Q: The target is the HTH-type transcriptional regulator YdeC from Bacillota.

Target sequence: MEKKEIPIDENHKETTLHGSYEFPMAVYVDQLDKNVLGFVNWHWHDEIQFSLVTKGEVEFWVNQKAYALKSGQGIFINSGCLHRSKPVSKPDSTFICLDIAVKMLSFFQGSAIEQKYVKPYLKLEGFSAVTLDNKVEWQKIILTKIKDVYQFYTQKAYGYELDICISLAAIWKLLISNQNGLRSETNANEYIDQQRIKTIMSYIHAHYMEKITLQEIAAIAHISKGECCRFFKRIVKCTVFDYIVNYRINKSIELLWATDMTVSQIAGFVGFGSTSYYIERFKKQVSCTPREYRVLHVNLPVVQ

Starting minibinder sequence: SAELRRARRRFPEYFRLLDKEIRKTQRELDAAIAAGDEDAFRRSDRKLRLLHRIYAATQRNKAAYERKLAAQ

Backbone model:
Amino acid sequence: MEKKEIPIDENHKETTLHGSYEFPMAVYVDQLDKNVLGFVNWHWHDEIQFSLVTKGEVEFWVNQKAYALKSGQGIFINSGCLHRSKPVSKPDSTFICLDIAVKMLSFFQGSAIEQKYVKPYLKLEGFSAVTLDNKVEWQKIILTKIKDVYQFYTQKAYGYELDICISLAAIWKLLISNQNGLRSETNANEYIDQQRIKTIMSYIHAHYMEKITLQEIAAIAHISKGECCRFFKRIVKCTVFDYIVNYRINKSIELLWATDMTVSQIAGFVGFGSTSYYIERFKKQVSCTPREYRVLHVNLPVVQ
Amino acid sequence: SAELRRARRRFPEYFRLLDKEIRKTQRELDAAIAAGDEDAFRRSDRKLRLLHRIYAATQRNKAAYERKLAAQ
């Protein structure tokens, strides 16, 4: 298995084509220590997602909520929800990830299934994420079927596409049949907050190589600087400044892997005004210097 | 302003650095193929794919910056 970098556009939307036109779903195994960053950063996609933790413990953030899941537990993440996953304590924490185009659930555009059983739930308030635990019988069945989908996808025996579709239909039916007990309260302000944070993050990602002021961020969010500080910290759980710095550090890791650029050149490239400050913040976030990181991680043999 | 002029000049330098690294990595890949060195091939191939993604991302960042200037 190779390290996976999730490509995103200027709006944090993942640009990966999951699967093919003929079969628009994909199965991944995310070994978090094999990720260039050591975790899967904030992103979103139109596909629905089912994840099953197979090793260690993983913290999933979905929109505004965190879910710590141990091996054997899983999570459903609805279409368009901003999410992140990080190891809790073991860097090699691992999960299976199913990314499924919504049209695979609907059979065809305009179908009764689409109208009654798919579209009403894609934007359903309070249905952004659902944790799955073996202690709850219907959730245990879903977890088993996620494992089955993984096996079908990897084995690719005759009829595996049909077997996957049968499993996905069963998973979806179980999930929506039990959703009334799973809904959390959601309001119009929560939806506005989600759109606002996506806009702010998209701006930061498009402009991180240059100086970004709080005034710029507040202006694109259509709120005051004071409100922006409180809003961003409430949603993202760090300051705007810390987020920008952390994002720059994450992008610098790609350059450490891919280039022989000097530490000073990398610092400038990703928008730090000072190499010494870059090194300080890198060490705080990564627990080693950029030079040490390059020695330890760049020339090691790739383990499949 | 001076910051905007500096930023406009820095993108060409970033693309020169990335082009240099891409060409170097392509030569390493070609050498790995010629030598039959599977480990060097895998390392160079991974680096080259990552460099292409970084290049494309930098192009998008440049385009975003240019839109910001045009809005002033």
């Amino acid at each position: 298995m190779e390290k996976k970098e999730i490509p995103i556009d200027e709006n944090h939307k993942e640009t990966t084509l999951h699967g093919s036109y003929e079969f628009p779903m994909a199965v991944y195994v995310d070994q978090l220590d094999k990720n260039v960053l050591g975790f899967v950063n904030w992103h979103w996609h139109d596909e629905i997602q089912f994840s099953l933790v197979t090793k260690g413990e993983v913290e999933f953030w979905v929109n505004q909520k965190a879910y710590a899941l141990k091996s054997g537990q899983g999570i459903f993440i609805n279409s368009g929800c901003l999410h992140r996953s990080k190891p809790v304590s073991k860097p090699d924490s691992t999960f299976i990830c199913l990314d499924i185009a919504v049209k695979m659930l609907s059979f065809f555009q305009g179908s009764a299934i689409e109208q009654k059983y798919v579209k009403p739930y894609l934007k359903l308030e309070g249905f952004s994420a659902v944790t799955l635990d073996n202690k709850v019988e219907w959730q245990k069945i879903i977890l088993t079927k996620i494992k089955d989908v993984y096996q079908f996808y990897t084995q690719k025996a005759y009829g595996y596409e049909l077997d996957i579709c049968i499993s996905l239909a069963a998973i979806w039916k179980l999930l929506i049949s039990n959703q009334n007990g799973l809904r959390s309260e959601t309001n119009a302000n929560e939806y506005i907050d989600q759109q606002r944070i996506k806009t702010i993050m998209s701006y930061i990602h498009a402009h991180y190589m240059e100086k970004i002021t709080l005034q710029e961020i507040a202006a694109i969010a259509h709120i005051s600087k004071g409100e922006c500080c409180r809003f961003f910290k409430r949603i993202v759980k760090c300051t705007v400044f810390d987020y920008i710095v952390n994002y720059r550090i994450n992008k610098s890791i790609e350059l450490l892997w891919a280039t022989d650029m000097t530490v000073s050149q990398i610092a400038g490239f990703v928008g730090f005004g000072s190499t010494s400050y870059y090194i300080e913040r890198f060490k705080k976030q990564v627990s080693c210097t950029p030079r040490e990181y390059r020695v330890l991680h760049v020339n090691l043999p790739v383990v499949q | 302003s001076a910051e905007l002029r500096r930023a406009r000049r820095r993108f060409p330098e970033y693309f020169r650095l990335l082009d240099k690294e891409i060409r170097k990595t392509q030569r390493e890949l070609d050498a790995a193929i010629a030598a039959g060195d599977e480990d060097a091939f895998r390392r160079s191939d991974r680096k080259l794919r990552l460099l292409h993604r970084i290049y494309a991302a930098t192009q998008r960042n440049k385009a975003a910056y240019e839109r910001k200037l045009a809005a002033q």

A: All structures and outcomes here are computed predictions, with no experimental measurements behind them.

Q: How does Y14F+K68F compare with the starting binder?

A: The modelled interface deteriorates sharply, and the start remains the baseline. Binder Y14 lies against target M209 and F269 and hydrogen-bonds to the G268 backbone, while binder K68 forms a salt bridge with target E216. Phenylalanine can supply neither polar interaction, which may explain the decline. This candidate cannot be placed reliably on the target, however, and neither change can be blamed alone.

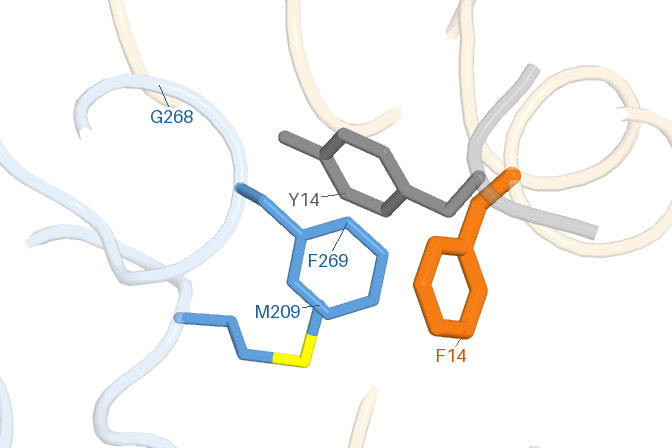
Y14F is overlaid on the baseline pose near target M209, G268 and F269, with the old side chain gray, the new one orange and target residues blue. The close-ups each come from a single predicted structure, whose polar contacts are dashed; a bond that most other predictions lack is treated as absent in the text.

Q: What about R46A+I54F, in the binder's second helix?

A: Predicted affinity rises, making this the baseline. Binder F54 keeps isoleucine's contacts with target E254 and L255 and also reaches K251 and F269, while position 46 only grazes the target before and after. The pose shifts too: binder K68 gains a salt bridge to target E210, and binder F11 and Y14 lose their hold on target M209. Either change, or the repositioning, could account for the gain.

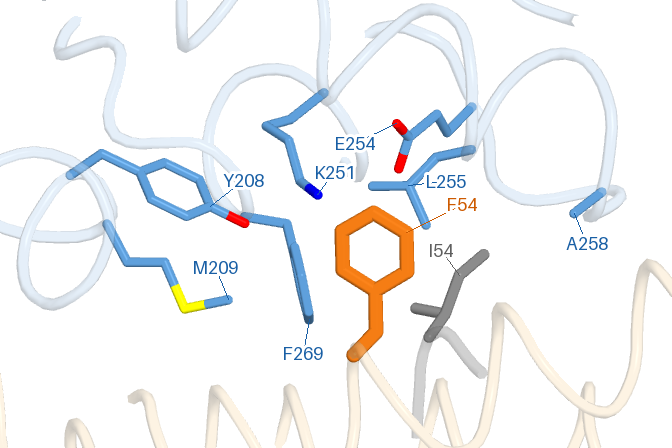
I54F is shown among target K251, E254, L255 and F269.

Q: What does Y65L do on top of that?

A: The modelled interface improves, and the change is kept. Binder Y65, late in the second helix, rests against target E210, whereas leucine has no stable partner in this candidate. Elsewhere, binder F11, Y14 and T58 all gain contact with target M209. The smaller side chain may let both helices settle around that hydrophobic methionine.

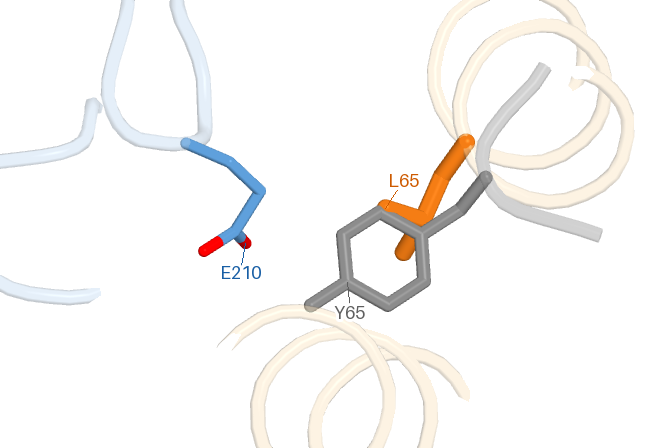
Y65L is shown beside target E210.

Q: And E21S+F54I, which puts isoleucine back at 54?

A: Predicted affinity rises, so both changes enter the baseline. In the first helix, binder S21 still touches target T259 but lacks glutamate's hydrogen bond to the D260 backbone. Binder I54 keeps only target L255 from the ring's wider patch. Meanwhile, binder K24 settles against target D260, and binder L51 against target A258. A small, neutral residue may fit better beside the acidic D260, though its effect is not separated from that of F54I.

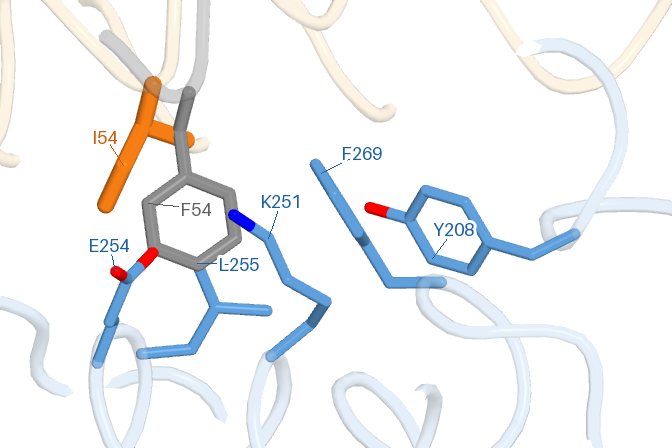
F54I is shown with target K251, E254, L255 and F269.

Q: How does L17G+R43Y fare?

A: Predicted affinity is about level, and the baseline stays. Binder R43 only skims the target, whereas tyrosine lies against target W257 and N299 and hydrogen-bonds to W257 and the V298 backbone. In the first helix, glycine gives up binder L17's packing with target M261 and Q265, and it generally makes helices less stable. A gain and a loss may be cancelling.

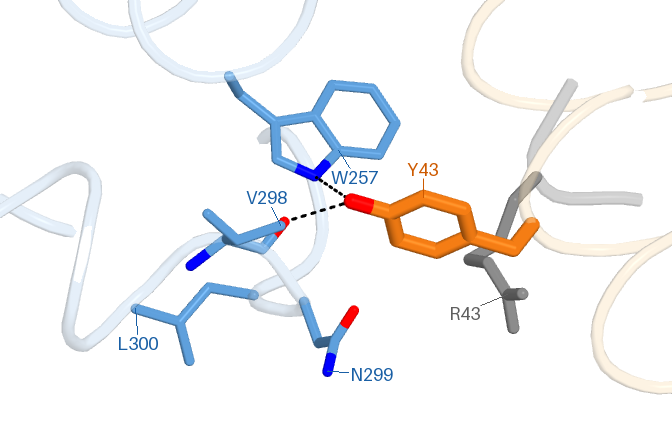
R43Y is shown near target W257, V298, N299 and L300.

Q: What happens with R10P+K24A, both in the first helix?

A: The modelled interface is no better or worse overall, so neither change is kept. Binder R10 only brushes target M209, and proline has no lasting contact. Alanine removes binder K24's salt bridge with target D260, while binder T58 gains contact with target F269. That salt bridge appears dispensable, at least in this combination.

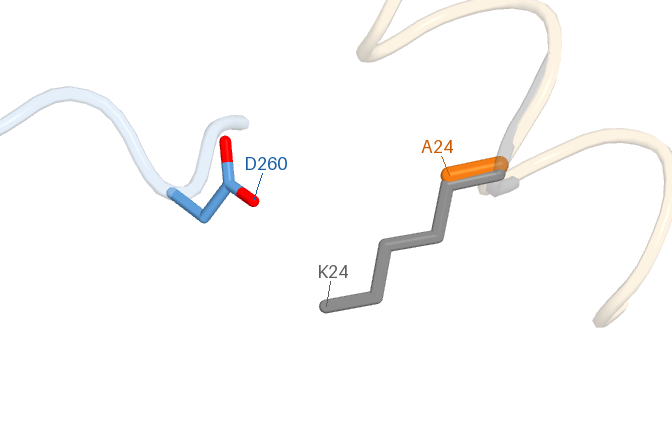
K24A is shown beside target D260.

Q: What comes of R43N+L51F?

A: Predicted affinity falls, and the candidate is set aside. Binder position 43 stays at the fringe, near target W257. Binder F51 keeps leucine's contact with target A258 and adds T259. Farther along the second helix, binder N61 swaps backbone partners, from target A206 to H207, and binder K68 loses its hydrogen bond to target Y203. The larger ring may nudge the helix, although R43N could also contribute.

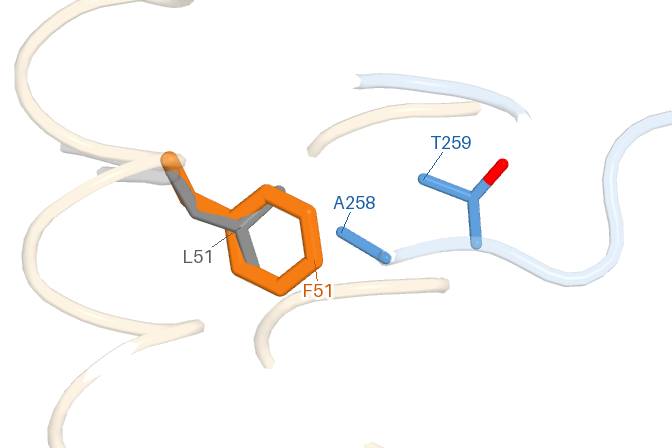
L51F is shown with target A258 and T259.

Q: How about Y14L+R43T?

A: There is little difference in predicted affinity, and the baseline holds. Binder L14 still meets target F269 but loses tyrosine's contacts with M209 and G268, including the hydrogen bond. Binder R10 now hydrogen-bonds to the backbones of those same residues, which may compensate. Binder T43, like the arginine it replaces, hardly reaches target W257.

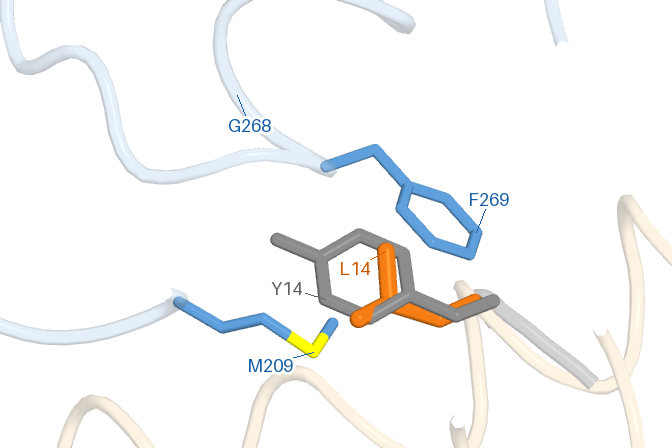
Y14L is shown near target M209, G268 and F269.

Q: What does L4R do, near the start of the first helix?

A: It leaves predicted affinity much the same and is not adopted. Binder L4 leans on target E210, whereas arginine forms a salt bridge with target E216. Binder A64 also loses contact with target A206. A positive charge suits this acidic patch, but it seems only to trade one interaction for another.

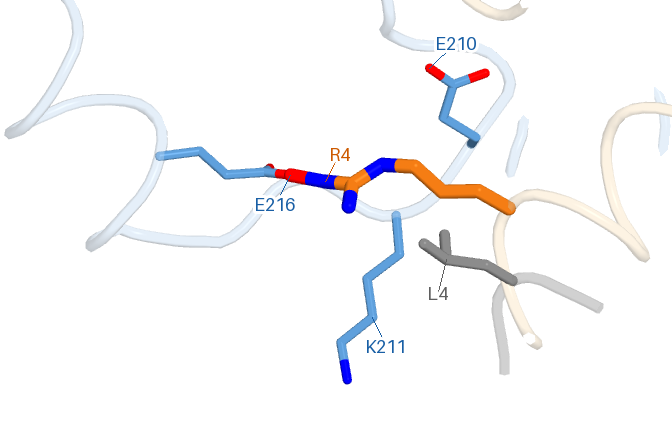
L4R is shown with target E210, K211 and E216.

Q: And the neighbouring pair A64L+L65F?

A: The modelled interface deteriorates, so the baseline stands. Binder L64 adds target H207 to alanine's contact with A206. Binder F65 touches target E210, as L65 does in the current baseline. However, binder N61 and K68 lose hydrogen bonds to the target's H205 backbone and Y203, respectively, and binder F11 parts from target M209. Extra bulk here plausibly disturbs the fit, in keeping with the preference for leucine over tyrosine at 65.

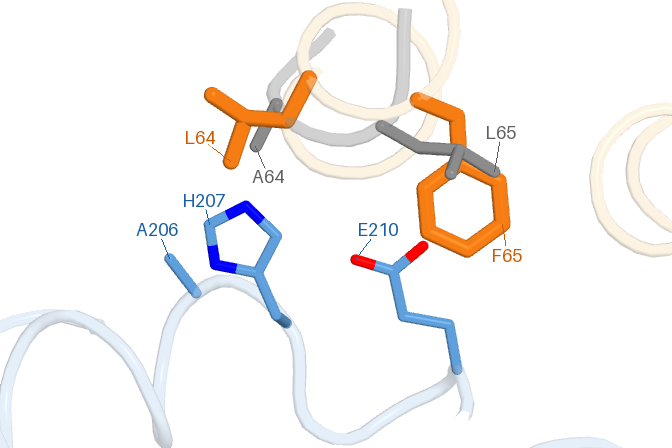
A64L+L65F is shown beside target A206, H207 and E210.

Q: What is the effect of K47R?

A: Predicted affinity hardly moves, and lysine stays. Both side chains lie against target W257 and A258 from the binder's second helix, and arginine adds a hydrogen bond to the W257 backbone. Such a bond may bring little net benefit when it replaces bonds to water.

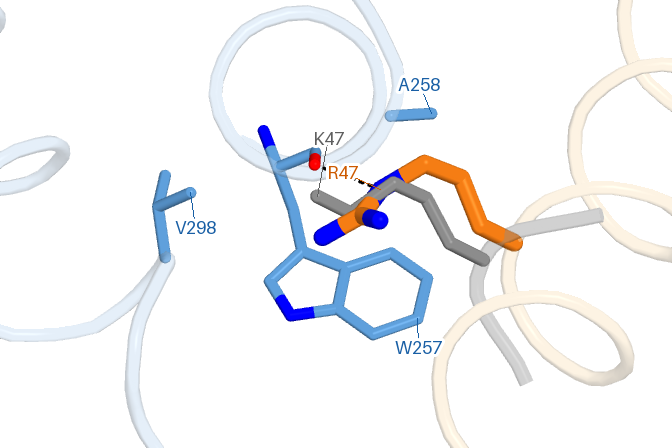
K47R is shown near target W257, A258 and V298.

Q: How does S21L+A64L turn out?

A: Predicted affinity falls steeply, and both changes are dropped. In the baseline, binder S21 sits against target T259 and binder A64 against target A206. Leucines may crowd these sites, but the candidate has no dependable bound arrangement to confirm that. A64L appears in both this decline and the one with L65F, which casts suspicion on it without isolating its effect.

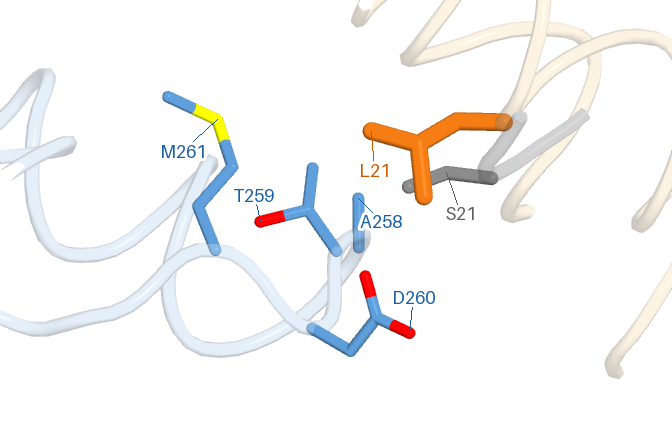
S21L is shown with target A258, T259, D260 and M261.

Q: What about L51H+K68H?

A: This pair makes the modelled interface deteriorate and is not carried forward. Binder H51 keeps contact with target A258 and adds a hydrogen bond to its backbone. Binder H68 still meets target H207, but it loses the bond to Y203 and replaces the E216 salt bridge with a hydrogen bond. The cost could come from greater polarity at 51, the loss of lysine's reach and charge at 68, or both.

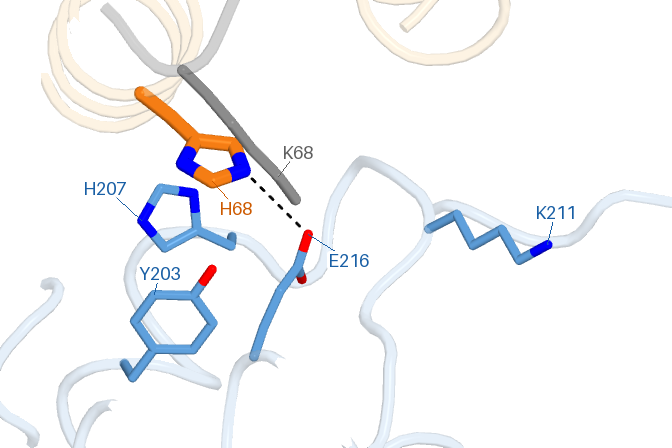
K68H is shown among target Y203, H207, K211 and E216.

Q: Where does T25V leave things?

A: Predicted affinity is essentially unchanged, as is the baseline. Threonine and valine have similar shapes, and at this spot in the binder's first helix each only grazes target A258. Binder K47 gains a hydrogen bond to the target's V298 backbone, without evident benefit.

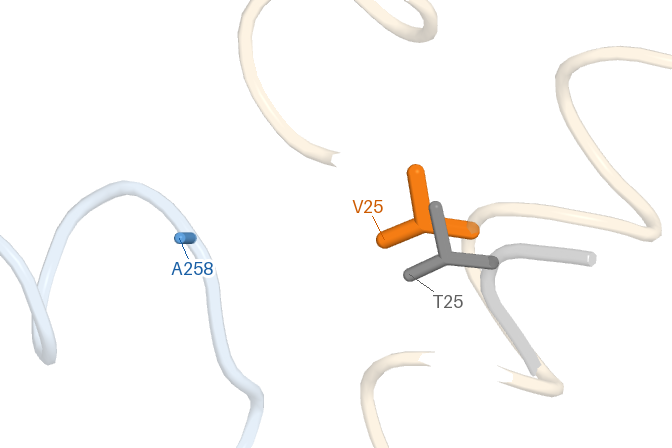
T25V is shown beside target A258.

Q: What happens with K68Y alone?

A: The modelled interface holds roughly steady, and the baseline keeps lysine. Binder Y68 hydrogen-bonds to target E216, giving up the salt bridge and the contacts with target Y203 and H207. A positive charge at 68 therefore seems unnecessary, so its loss is not enough to explain the declines involving K68F and K68H. The contacts do not show why tyrosine does as well with less.

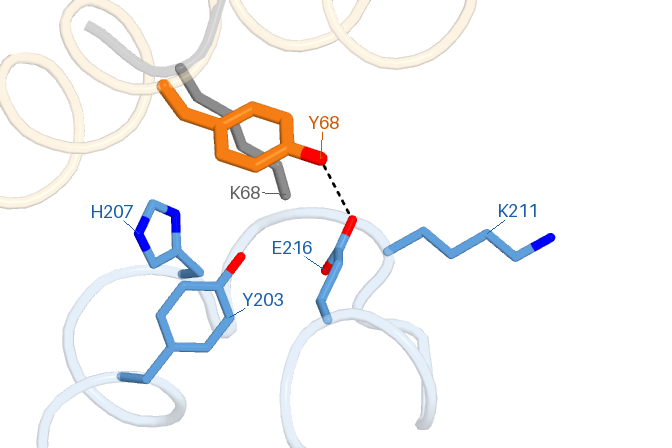
K68Y is shown near target Y203, H207, K211 and E216.

Q: How does L50Q compare?

A: It is about even in predicted affinity, so leucine remains. From the second helix, binder L50 spans target E254, W257 and A258. Glutamine keeps the W257 contact and hydrogen-bonds to E254, which may make up for the packing it loses on this partly polar surface.

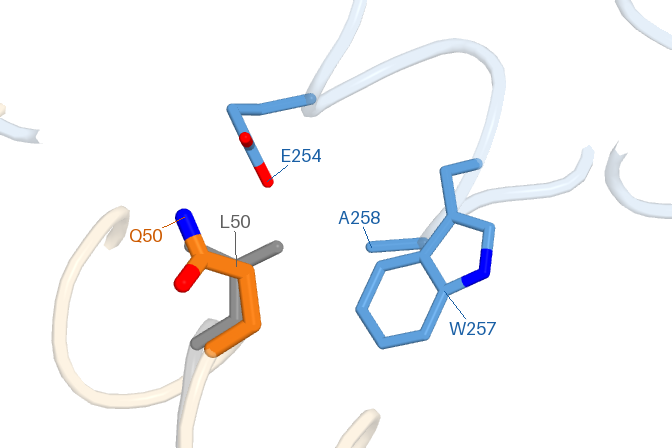
L50Q is shown with target E254, W257 and A258.

Q: Which candidate is best overall?

A: The baseline reached with E21S+F54I ranks highest, with predicted affinity far above that of the start. Because position 54 returns to isoleucine, its net changes are E21S+R46A+Y65L.

Final sequence: SAELRRARRRFPEYFRLLDKSIRKTQRELDAAIAAGDEDAFRRSDAKLRLLHRIYAATQRNKAALERKLAAQ

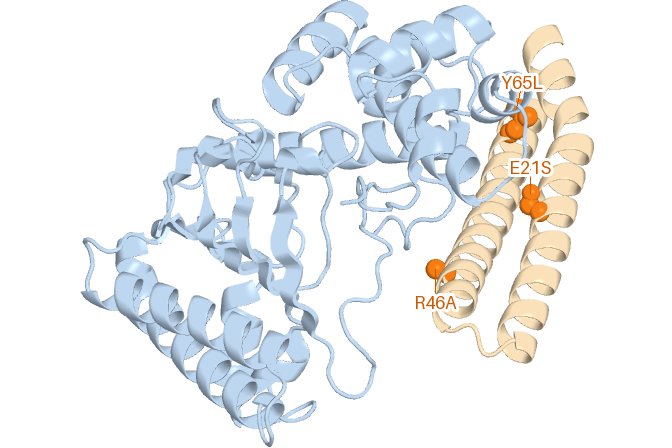
The whole final complex shows the target in pale blue and the binder in pale orange, with the side chains changed by E21S+R46A+Y65L as orange spheres.

Q: What does this target want from a binder?

A: The predictions favor hydrophobic cover for target M209 and F269, supplied by binder F11, Y14, L18 and T58, and for the target's E254 to A258 stretch, supplied by binder L50, L51, I54 and the long side chain of K47. Polar contacts lie alongside: binder N61 bonds to the backbone of target H205 and A206, and binder R60 pairs with target E10. At binder 68, either lysine or tyrosine serves as a partner for target E216.

The predictions also favor modest size, with leucine over tyrosine at binder 65 as the only gain traced to a single change. Small residues at 21, 46 and 64 belong to the best combination, though that evidence comes from paired changes. Binder positions 4, 25, 47 and 50 tolerate the alternatives tried, with no reward for the added salt bridge or hydrogen bonds.

The models argue against enlarging binder 64 together with 21 or 65, and against stripping the polar groups from both 14 and 68. They also favor keeping leucine at 51, since both candidates with a ring there fall in predicted affinity, albeit each with a second change.